Interviewer: What surface of the target does this binder cover?

Designer: The target is a phosphoribosyltransferase, and the nanobody lies across a helix near its N-terminus and a neighbouring stretch of strand and loop. The structures and outcomes here all come from computer prediction, with nothing measured in an assay.

Interviewer: The target sequence is: MKIRNYSWNDFDAAVMASQRPEGKSLYGLPRGGLIFAVALSHKYNLPLIDYPDSHTILIDDIADKGKNIYKARQQFGLLTAVVLVKRHSCRASNILFIEEVKTEDWIVFPWENKEKAQEDYRQYISRK

The starting nanobody, numbered sequentially rather than by an antibody scheme, is: QVQLQESGGGLVQPGGSLRLSCAASGFTSKYVLMGWFRQAPGKEREFVAASITGASITNYADSVKGRFTISTDNAKNTVYLQMNSLNSGDTAVYYCAAQEPGSWSFSSASRYDYWGQGTQVTVSS

Predicted starting complex, target first:
């Protein structure tokens, strides 16, 4: 297992690679999903809202086990999600992604604090 | 004008390796989605792998994951496909393809605007 630094250049390319979400509004899952949601909102002229409806698309940065998406779906209904990275092991349905990965590499997104992310990784490994 | 040129095809024994190259010219964008597709006689054209030049994002068909590696030389606008552990099921004409920036799809052939002429890969039994 390695640390993978997801760069701003990778993020820019991922937004360029995105398809217009098939919905009327976007809801970014806090915190990491907010940044991708803002980028998609600007690119596709879709409103960001704070109370999803049946036409809302959920936006997140990574779908590892899908917990945040599952939690949002319990509150707001079976909404489609769009993520930057989906792990192959994530079994949740209706997740669109820019990139699917089979690795368990620890992904650090460009907006994260690098030192804190490395500390979180070390804590995760120490629990194993 | 946009042009794609494949090279590196040929005859190889089962278990062998080949490296395909695709040189791209005429693109003005920082990012280009470059893909490899293949078509065996009598079959539909099949997605193999794709990469975004200028970034580190890649995508693979399940049938080649772990055996094939896509990489790029962004300074030369060239995409490579390293094919290892080849078997007879990999025999096909391999096409390089590209999409301009925008709403990209990695695996949908109909979304690729530009295509090379193809290079033959034959895995002898």
């Amino acid at each position: 297992m390695k640390i993978r630094n997801y760069s701003w250049n990778d993020f820019d390319a991922a937004v360029m690679a995105s398809q217009r979400p098939e919905g009327k509004s976007l809801y970014g899952l806090p915190r990491g999903g907010l940044i991708f949601a803002v980028a998609l909102s600007h690119k596709y002229n879709l409103p960001l809202i704070d109370y999803p409806d049946s036409h809302t698309i959920l936006i997140d940065d990574i779908a590892d086990k899908g917990k945040n998406i599952y939690k949002a779906r319990q509150q707001f209904g079976l909404l489609t999600a769009v993520v930057l990275v989906k792990r192959h092991s994530c079994r949740a349905s209706n997740i669109l992604f820019i990139e699917e990965v089979k690795t368990e590499d620890w992904i650090v997104f460009p907006w994260e604090n690098k030192e804190k992310a490395q500390e979180d990784y070390r804590q995760y490994i120490s629990r194993k | 004008q946009v042009q794609l040129q494949e090279s590196g095809g040929g005859l190889v024994q089962p278990g062998g390796s080949l490296r395909l190259s695709c040189a791209a010219s005429g693109f003005t964008s920082k990012y280009v989605l470059m893909g490899w597709f293949r078509q065996a006689p009598g079959k539909e054209r099949e997605f193999v792998a794709a990469s975004i030049t200028g970034a580190s994002i890649t995508n693979y068909a399940d049938s080649v994951k772990g055996r094939f590696t896509i990489s790029t030389d962004n300074a030369k606008n060239t995409v490579y496909l390293q094919m290892n552990s080849l078997n007879s099921g990999d025999t096909a004409v391999y096409y390089c393809a590209a999409q301009e920036p925008g709403s990209w799809s990695f695996s949908s052939a109909s979304r690729y605007d530009y295509w090379g002429q193809g290079t033959q890969v034959t895995v002898s039994s």

How do they meet?

Designer: The target's helix presents polar Asn9, Asp10 and Asp12, then nonpolar Ala13, Ala14, Met16 and Ala17. The binder's CDR1 lays Tyr31 along it, CDR2 hydrogen-bonds to Asn9 and Asp10, and CDR3 reaches Met16, Ala17 and nearby Ile98. Each step swaps binder residues in the best design so far, the parent.

Interviewer: What does Ile52Lys do in CDR2?

Designer: It is predicted to destabilize the complex severely. Ile52 rests against the target's Ala13, whereas the lysine variant cannot be placed reliably. Burying a charge against a nonpolar helix face is a likely cause.

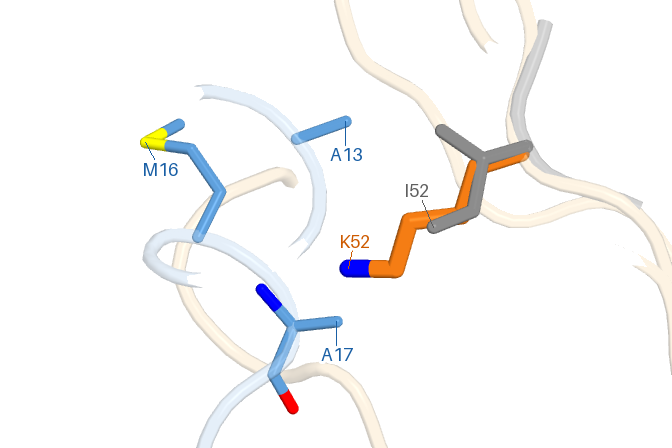
Ile52Lys overlaid on the parent's pose near Ala13, Met16 and Ala17, with the old side chain gray, the new one orange and target residues blue. Dashes in these pictures mark polar contacts in a single prediction; only those that persist from model to model count as bonds in the text.

Interviewer: And Ser105Glu, in CDR3?

Designer: Predicted binding is essentially unchanged, so the parent stays. The serine has no consistent partner, and the glutamate only grazes the target's Gln19, while the binder's Phe106 loses contact with Ile98. The added charge seems to find nothing useful.

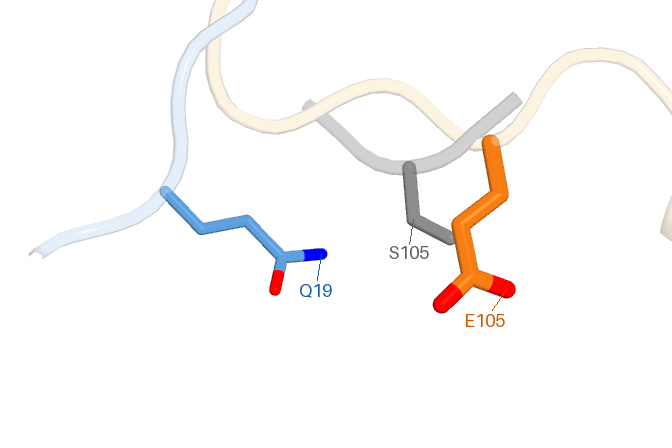
Ser105Glu beside the target's Gln19.

Interviewer: What about Ser56Thr in CDR2 together with Gln99Thr in CDR3?

Designer: The pair is predicted to stabilize the complex and becomes the parent. Thr56 keeps serine's hydrogen bonds to the target's Asp10 and adds bonding to Arg4. Elsewhere, the binder's Asn59 now bonds to the backbone of Ile98 and Glu100, and its Pro101 meets Ala17. Threonine preserves the hydroxyl while restricting local motion, which could help. The binder's residue 99 has no steady target contact in either form, but the swaps come together, so neither can take the credit.

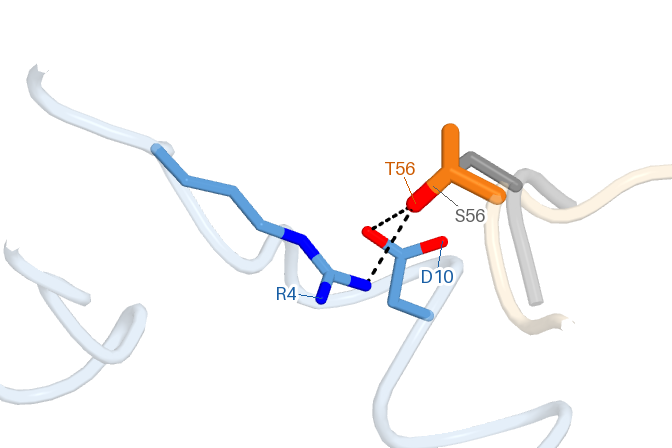
Ser56Thr with the target's Arg4 and Asp10.

Interviewer: How does Trp104Ile fare in CDR3?

Designer: It leaves predicted binding about where it was, and is not kept. In this parent, the tryptophan lies against the target's Ser18, Gln19, Val82, Leu96 and Ile98 and hydrogen-bonds to Gln19. Isoleucine contacts just Ala17, and the binder's Gly102 and Ser103 lose their backbone bonds to that alanine. Losing so much at so little cost suggests those contacts contribute less than their extent implies.

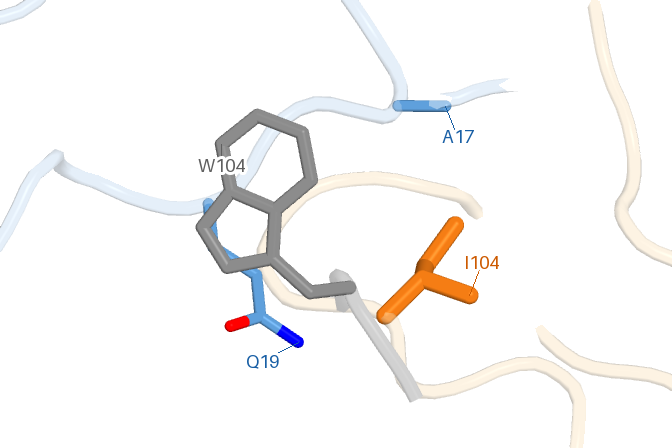
Trp104Ile near Ala17 and Gln19, with the parent overlaid on the new pose.

Interviewer: Take Lys30Arg in CDR1 with Ile52Tyr.

Designer: Predicted binding hardly moves, and the parent stands. Arg30 preserves lysine's salt bridge to the target's Asp12 and adds a hydrogen bond to Asn9. Tyr52 settles against Ala17, which the isoleucine only brushes, while the binder's Pro101 loses that contact. An uncharged ring appears tolerable at 52, though the swaps could be offsetting each other.

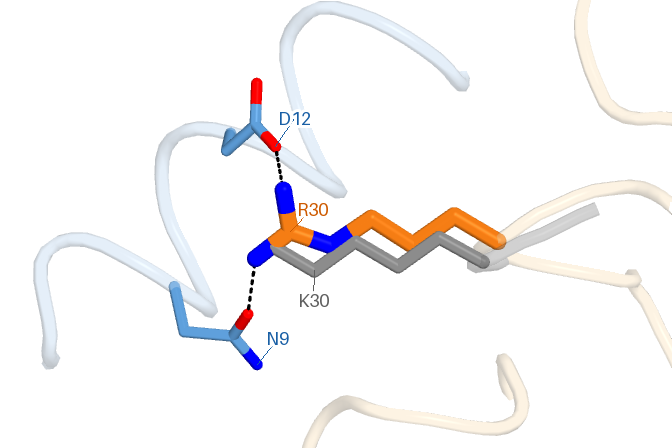
Lys30Arg with the target's Asn9 and Asp12.

Interviewer: What happens with Ile57Thr in CDR2?

Designer: Predicted binding is reduced, so isoleucine stays. It spans the target's Ala14, Ile98 and Glu99, and threonine retains only Glu99. Both side chains are branched, but the smaller, more polar one probably cannot fill the space between helix and strand.

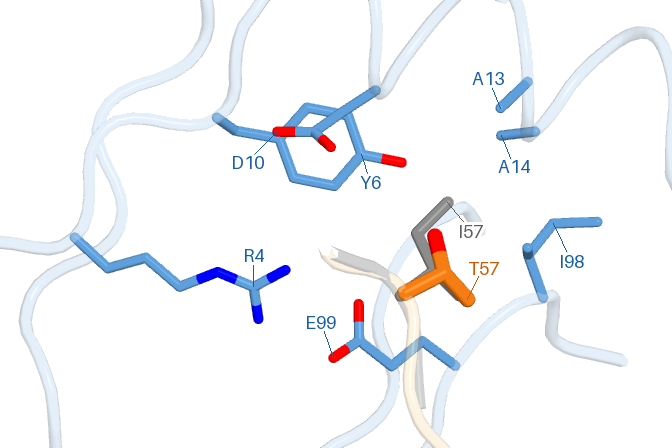
Ile57Thr among target residues including Ala14, Ile98 and Glu99.

Interviewer: And Gly54Ile with Ile57Ser, both in CDR2?

Designer: Together they are predicted to destabilize the complex greatly. The parent's Gly54 bonds through its backbone to the target's Asn9, and Ile57 supplies the packing just described, but the variant has no trustworthy docked arrangement. Isoleucine may crowd the loop at 54, and serine may leave a gap at 57. Their shares cannot be separated.

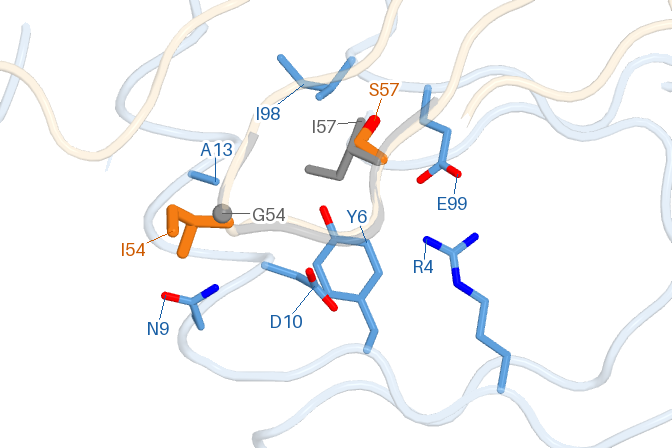
Gly54Ile and Ile57Ser overlaid on the parent's pose near Asn9, Asp10, Ile98 and Glu99.

Interviewer: What comes of Ala109Pro in CDR3?

Designer: Predicted binding is improved, and the proline is carried forward. Neither residue makes a lasting contact with the target, so contacts do not explain the gain. Proline restricts the backbone and might hold CDR3 in a favorable shape.

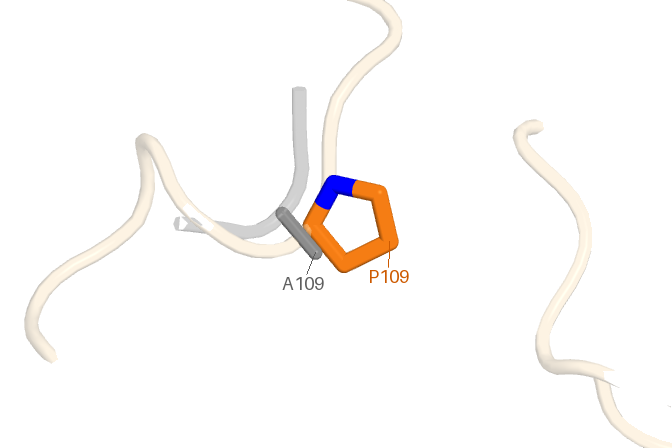
Ala109Pro, with no target residue close enough to be drawn.

Interviewer: How about Ser105Asn?

Designer: This swap is predicted to stabilize the complex substantially, giving a new parent. Serine has no steady contact, and asparagine merely skims the target's Gln19. Elsewhere, the binder's Lys30 gains a hydrogen bond to Asn9 and Phe106 meets Phe97, while Gly102 and Trp104 give up some contacts. These shifts do not readily account for so large a gain. Asparagine may favor a different loop shape, something glutamate evidently does not usefully achieve in the earlier parent.

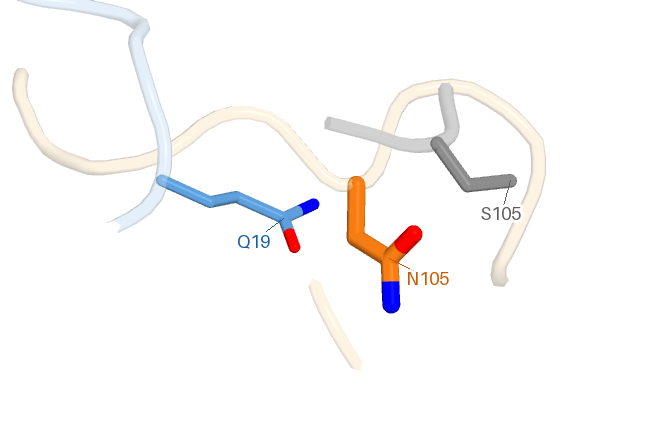
Ser105Asn beside the target's Gln19.

Interviewer: Over in CDR1, what does Tyr31Arg do?

Designer: There is no appreciable change in predicted binding, and tyrosine is retained. It hydrogen-bonds to the target's Asn9 and Asp12 and lies along both, as well as Ala13 and Met16. Arginine still bonds to Asn9 and covers Asp12, Ala13 and Met16, although the binder's Lys30 loses its bond. A long side chain with a polar tip seems able to do much the same job.

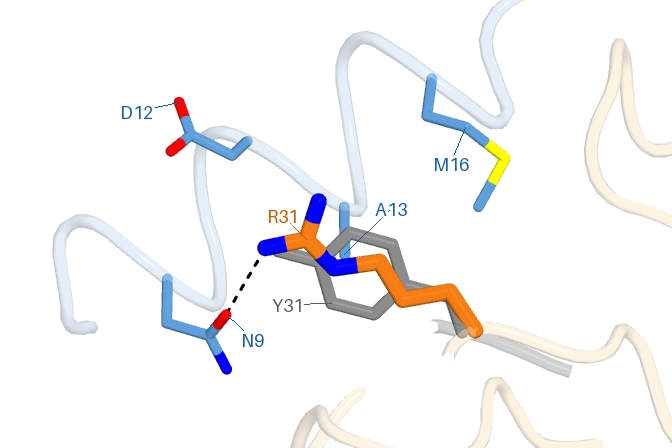
Tyr31Arg against Asn9, Asp12, Ala13 and Met16.

Interviewer: And Tyr31Pro combined with Thr58Met in CDR2?

Designer: Predicted binding falls sharply, and the pair is dropped. In the parent, Tyr31 covers the helix and Thr58 bonds through its backbone to the target's Glu99. The variant yields no dependable complex to inspect. Proline lacks tyrosine's reach and hydroxyl and could distort CDR1, but the methionine may also contribute.

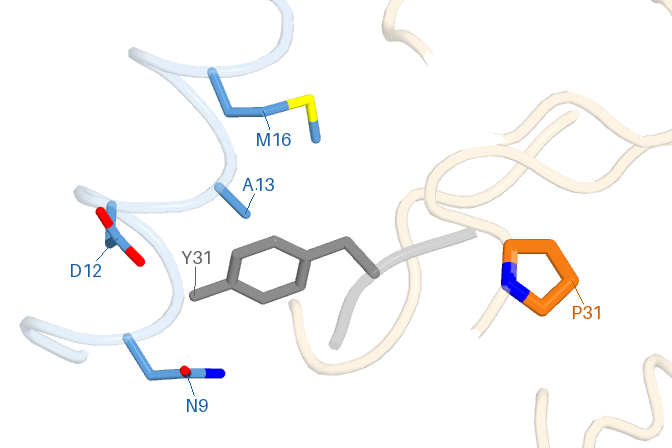
Tyr31Pro overlaid on the parent's pose near Asn9, Asp12, Ala13 and Met16.

Interviewer: What is the effect of Ser103Phe in CDR3?

Designer: It is predicted to destabilize the complex strongly. Serine sits lightly against the target's Met16 through Gln19, whereas phenylalanine presses on Ala17 and forms a backbone bond with it. Meanwhile the binder's Lys30 and Tyr31 lose contacts with Asn9. The ring may shift the binder, trading a local gain for losses at the helix's other end.

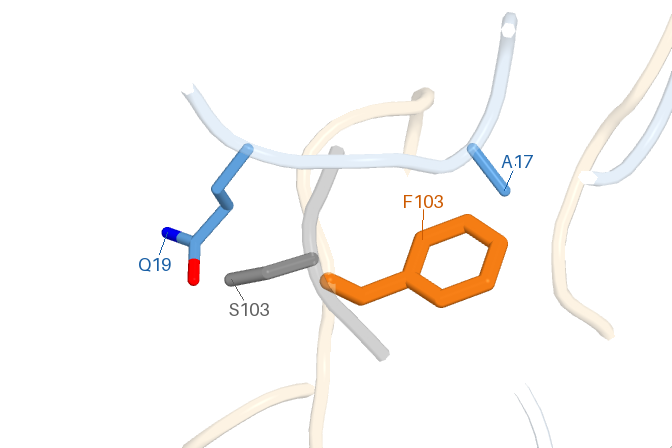
Ser103Phe near Ala17 and Gln19, with the parent overlaid on the new pose.

Interviewer: What about Tyr31Leu?

Designer: Leucine reduces predicted binding, so the parent stays. It touches the target's Asn9 and Met16 but makes none of tyrosine's hydrogen bonds and no longer covers Asp12 or Ala13. Since arginine is tolerated, the position seems to need reach and hydrogen bonding more than a ring or hydrophobicity alone.

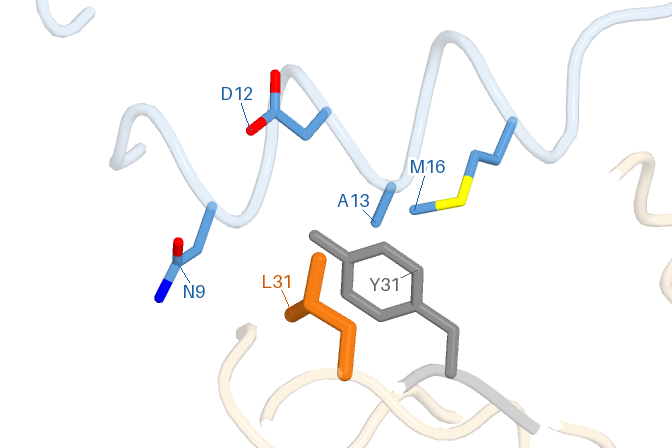
Tyr31Leu against Asn9, Asp12, Ala13 and Met16.

Interviewer: In CDR2, how does Thr56Pro turn out?

Designer: Predicted binding is greatly reduced. In this parent, threonine bonds to the target's Arg4 and Asp10 through both side chain and backbone. Proline only rests on Asp10, and the binder's Thr58 loses its bond to Glu99. With neither a hydroxyl nor a backbone NH, proline probably cannot sustain that network.

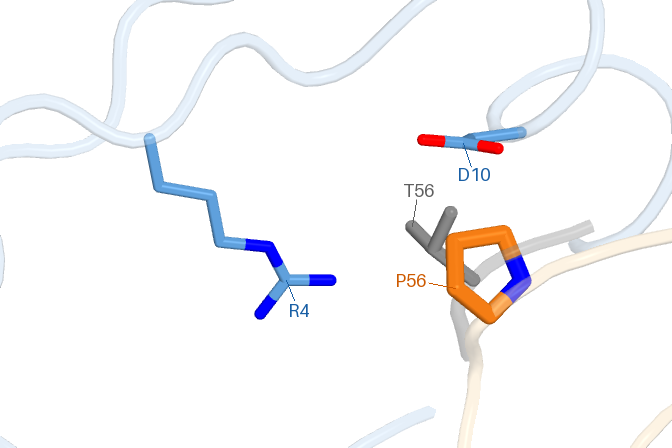
Thr56Pro with the target's Arg4 and Asp10.

Interviewer: And Thr56Tyr?

Designer: That swap is predicted to destabilize the complex markedly. The backbone bonds to Arg4 and Asp10 survive, but threonine's side-chain bonds and packing on Asp10 disappear. Tyrosine's hydroxyl sits much farther out, which suggests this site needs one close to the backbone, as serine and threonine provide.

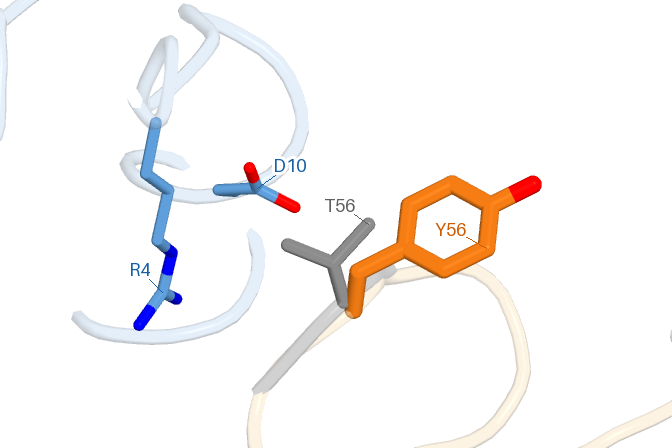
Thr56Tyr with the target's Arg4 and Asp10.

Interviewer: What does Ala55Lys do next door?

Designer: It brings a steep drop in predicted binding. Alanine makes only glancing contact with the target's Asn9, Asp10 and Ala13, and with lysine no convincing pose emerges. Despite the nearby acid, there may simply be too little room for a long, charged side chain.

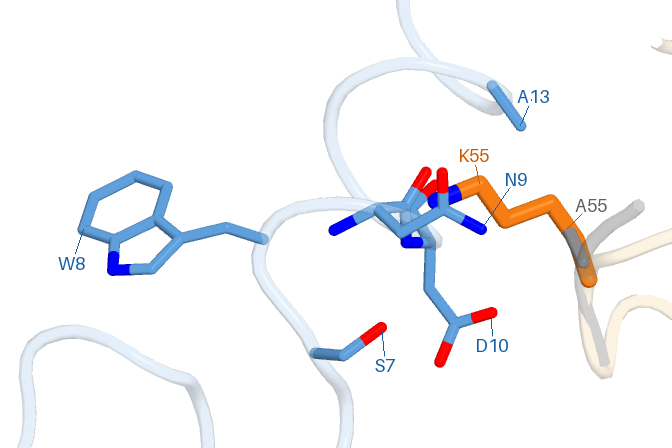
Ala55Lys overlaid on the parent's pose near Asn9, Asp10 and Ala13.

Interviewer: How does Ile57His compare with the parent?

Designer: Predicted binding is much reduced. Histidine hydrogen-bonds to the target's Tyr6 and lies against Tyr6, Asp10 and Glu99, but abandons isoleucine's contacts with Ala13, Ala14 and Ile98. As with threonine, lost nonpolar packing is the likely cost, and the new bond does not repay it.

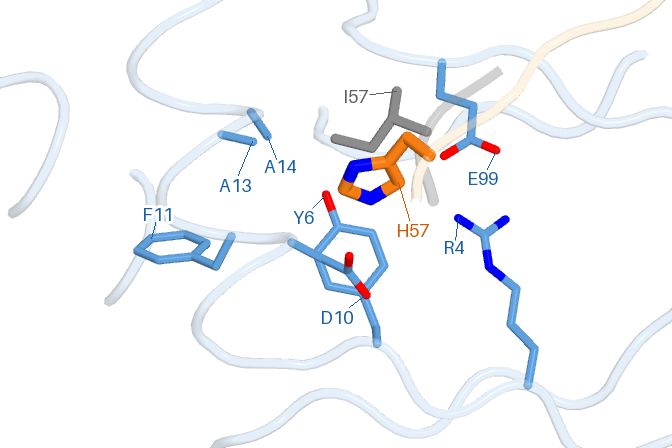
Ile57His among target residues including Tyr6, Asp10, Ala13, Ala14 and Glu99.

Interviewer: And Ser103Met?

Designer: Methionine is predicted to destabilize the complex heavily. It replaces serine's light contacts with a backbone bond to the target's Ala17, while the binder's Thr56 loses a bond to Arg4 and its packing on Asp10. Phenylalanine also gains locally and loses farther away, so bulk here may disturb how the whole binder sits.

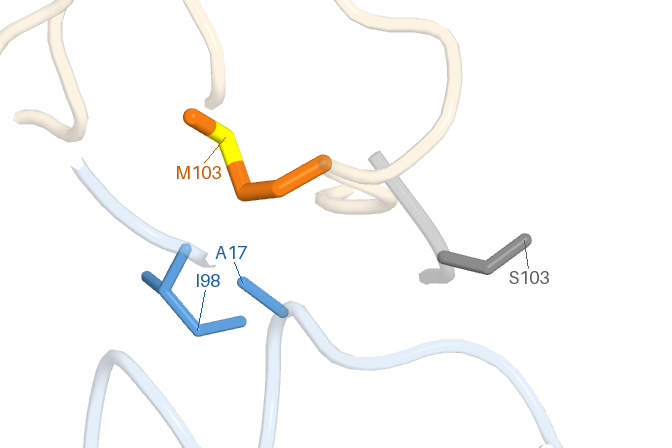
Ser103Met near Ala17 and Ile98, with the parent overlaid on the new pose.

Interviewer: Which design is best overall?

Designer: The one carrying Ser56Thr, Gln99Thr, Ser105Asn and Ala109Pro. Its predicted binding is greatly improved over the start, and its interface is confidently modelled. Its sequence is: QVQLQESGGGLVQPGGSLRLSCAASGFTSKYVLMGWFRQAPGKEREFVAASITGATITNYADSVKGRFTISTDNAKNTVYLQMNSLNSGDTAVYYCAATEPGSWNFSSPSRYDYWGQGTQVTVSS

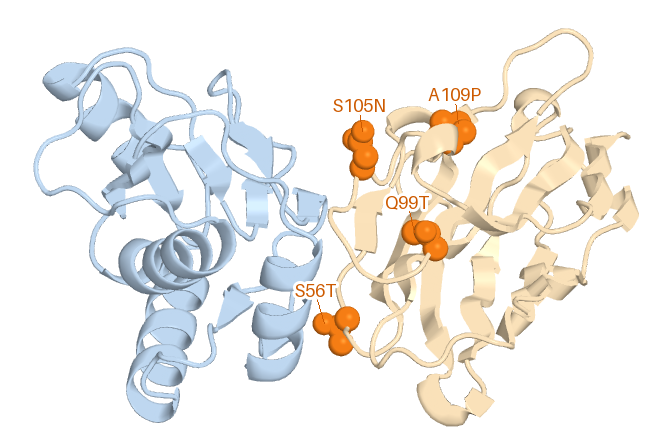
The final complex, with the target pale blue, the binder pale orange and side chains that differ from the start as orange spheres.

Interviewer: So what does this target want from a binder?

Designer: The predictions favor a closely fitting CDR2. That means a short hydroxyl-bearing side chain at binder position 56 for the target's Arg4 and Asp10, and a branched hydrophobic one at 57 for Ala13, Ala14 and Ile98. In CDR1, position 31 suits a long hydrogen-bonding residue, tyrosine or arginine, lying along the helix from Asn9 to Met16.

In CDR3, they favor a small residue at 103, asparagine at 105 and proline at 109, the last two perhaps for loop shape, while 104 tolerates a smaller hydrophobe. They argue against lysine at 52 or 55, proline or tyrosine at 56, polar replacements at 57, leucine at 31 and bulk at 103, even where a swap adds a hydrogen bond.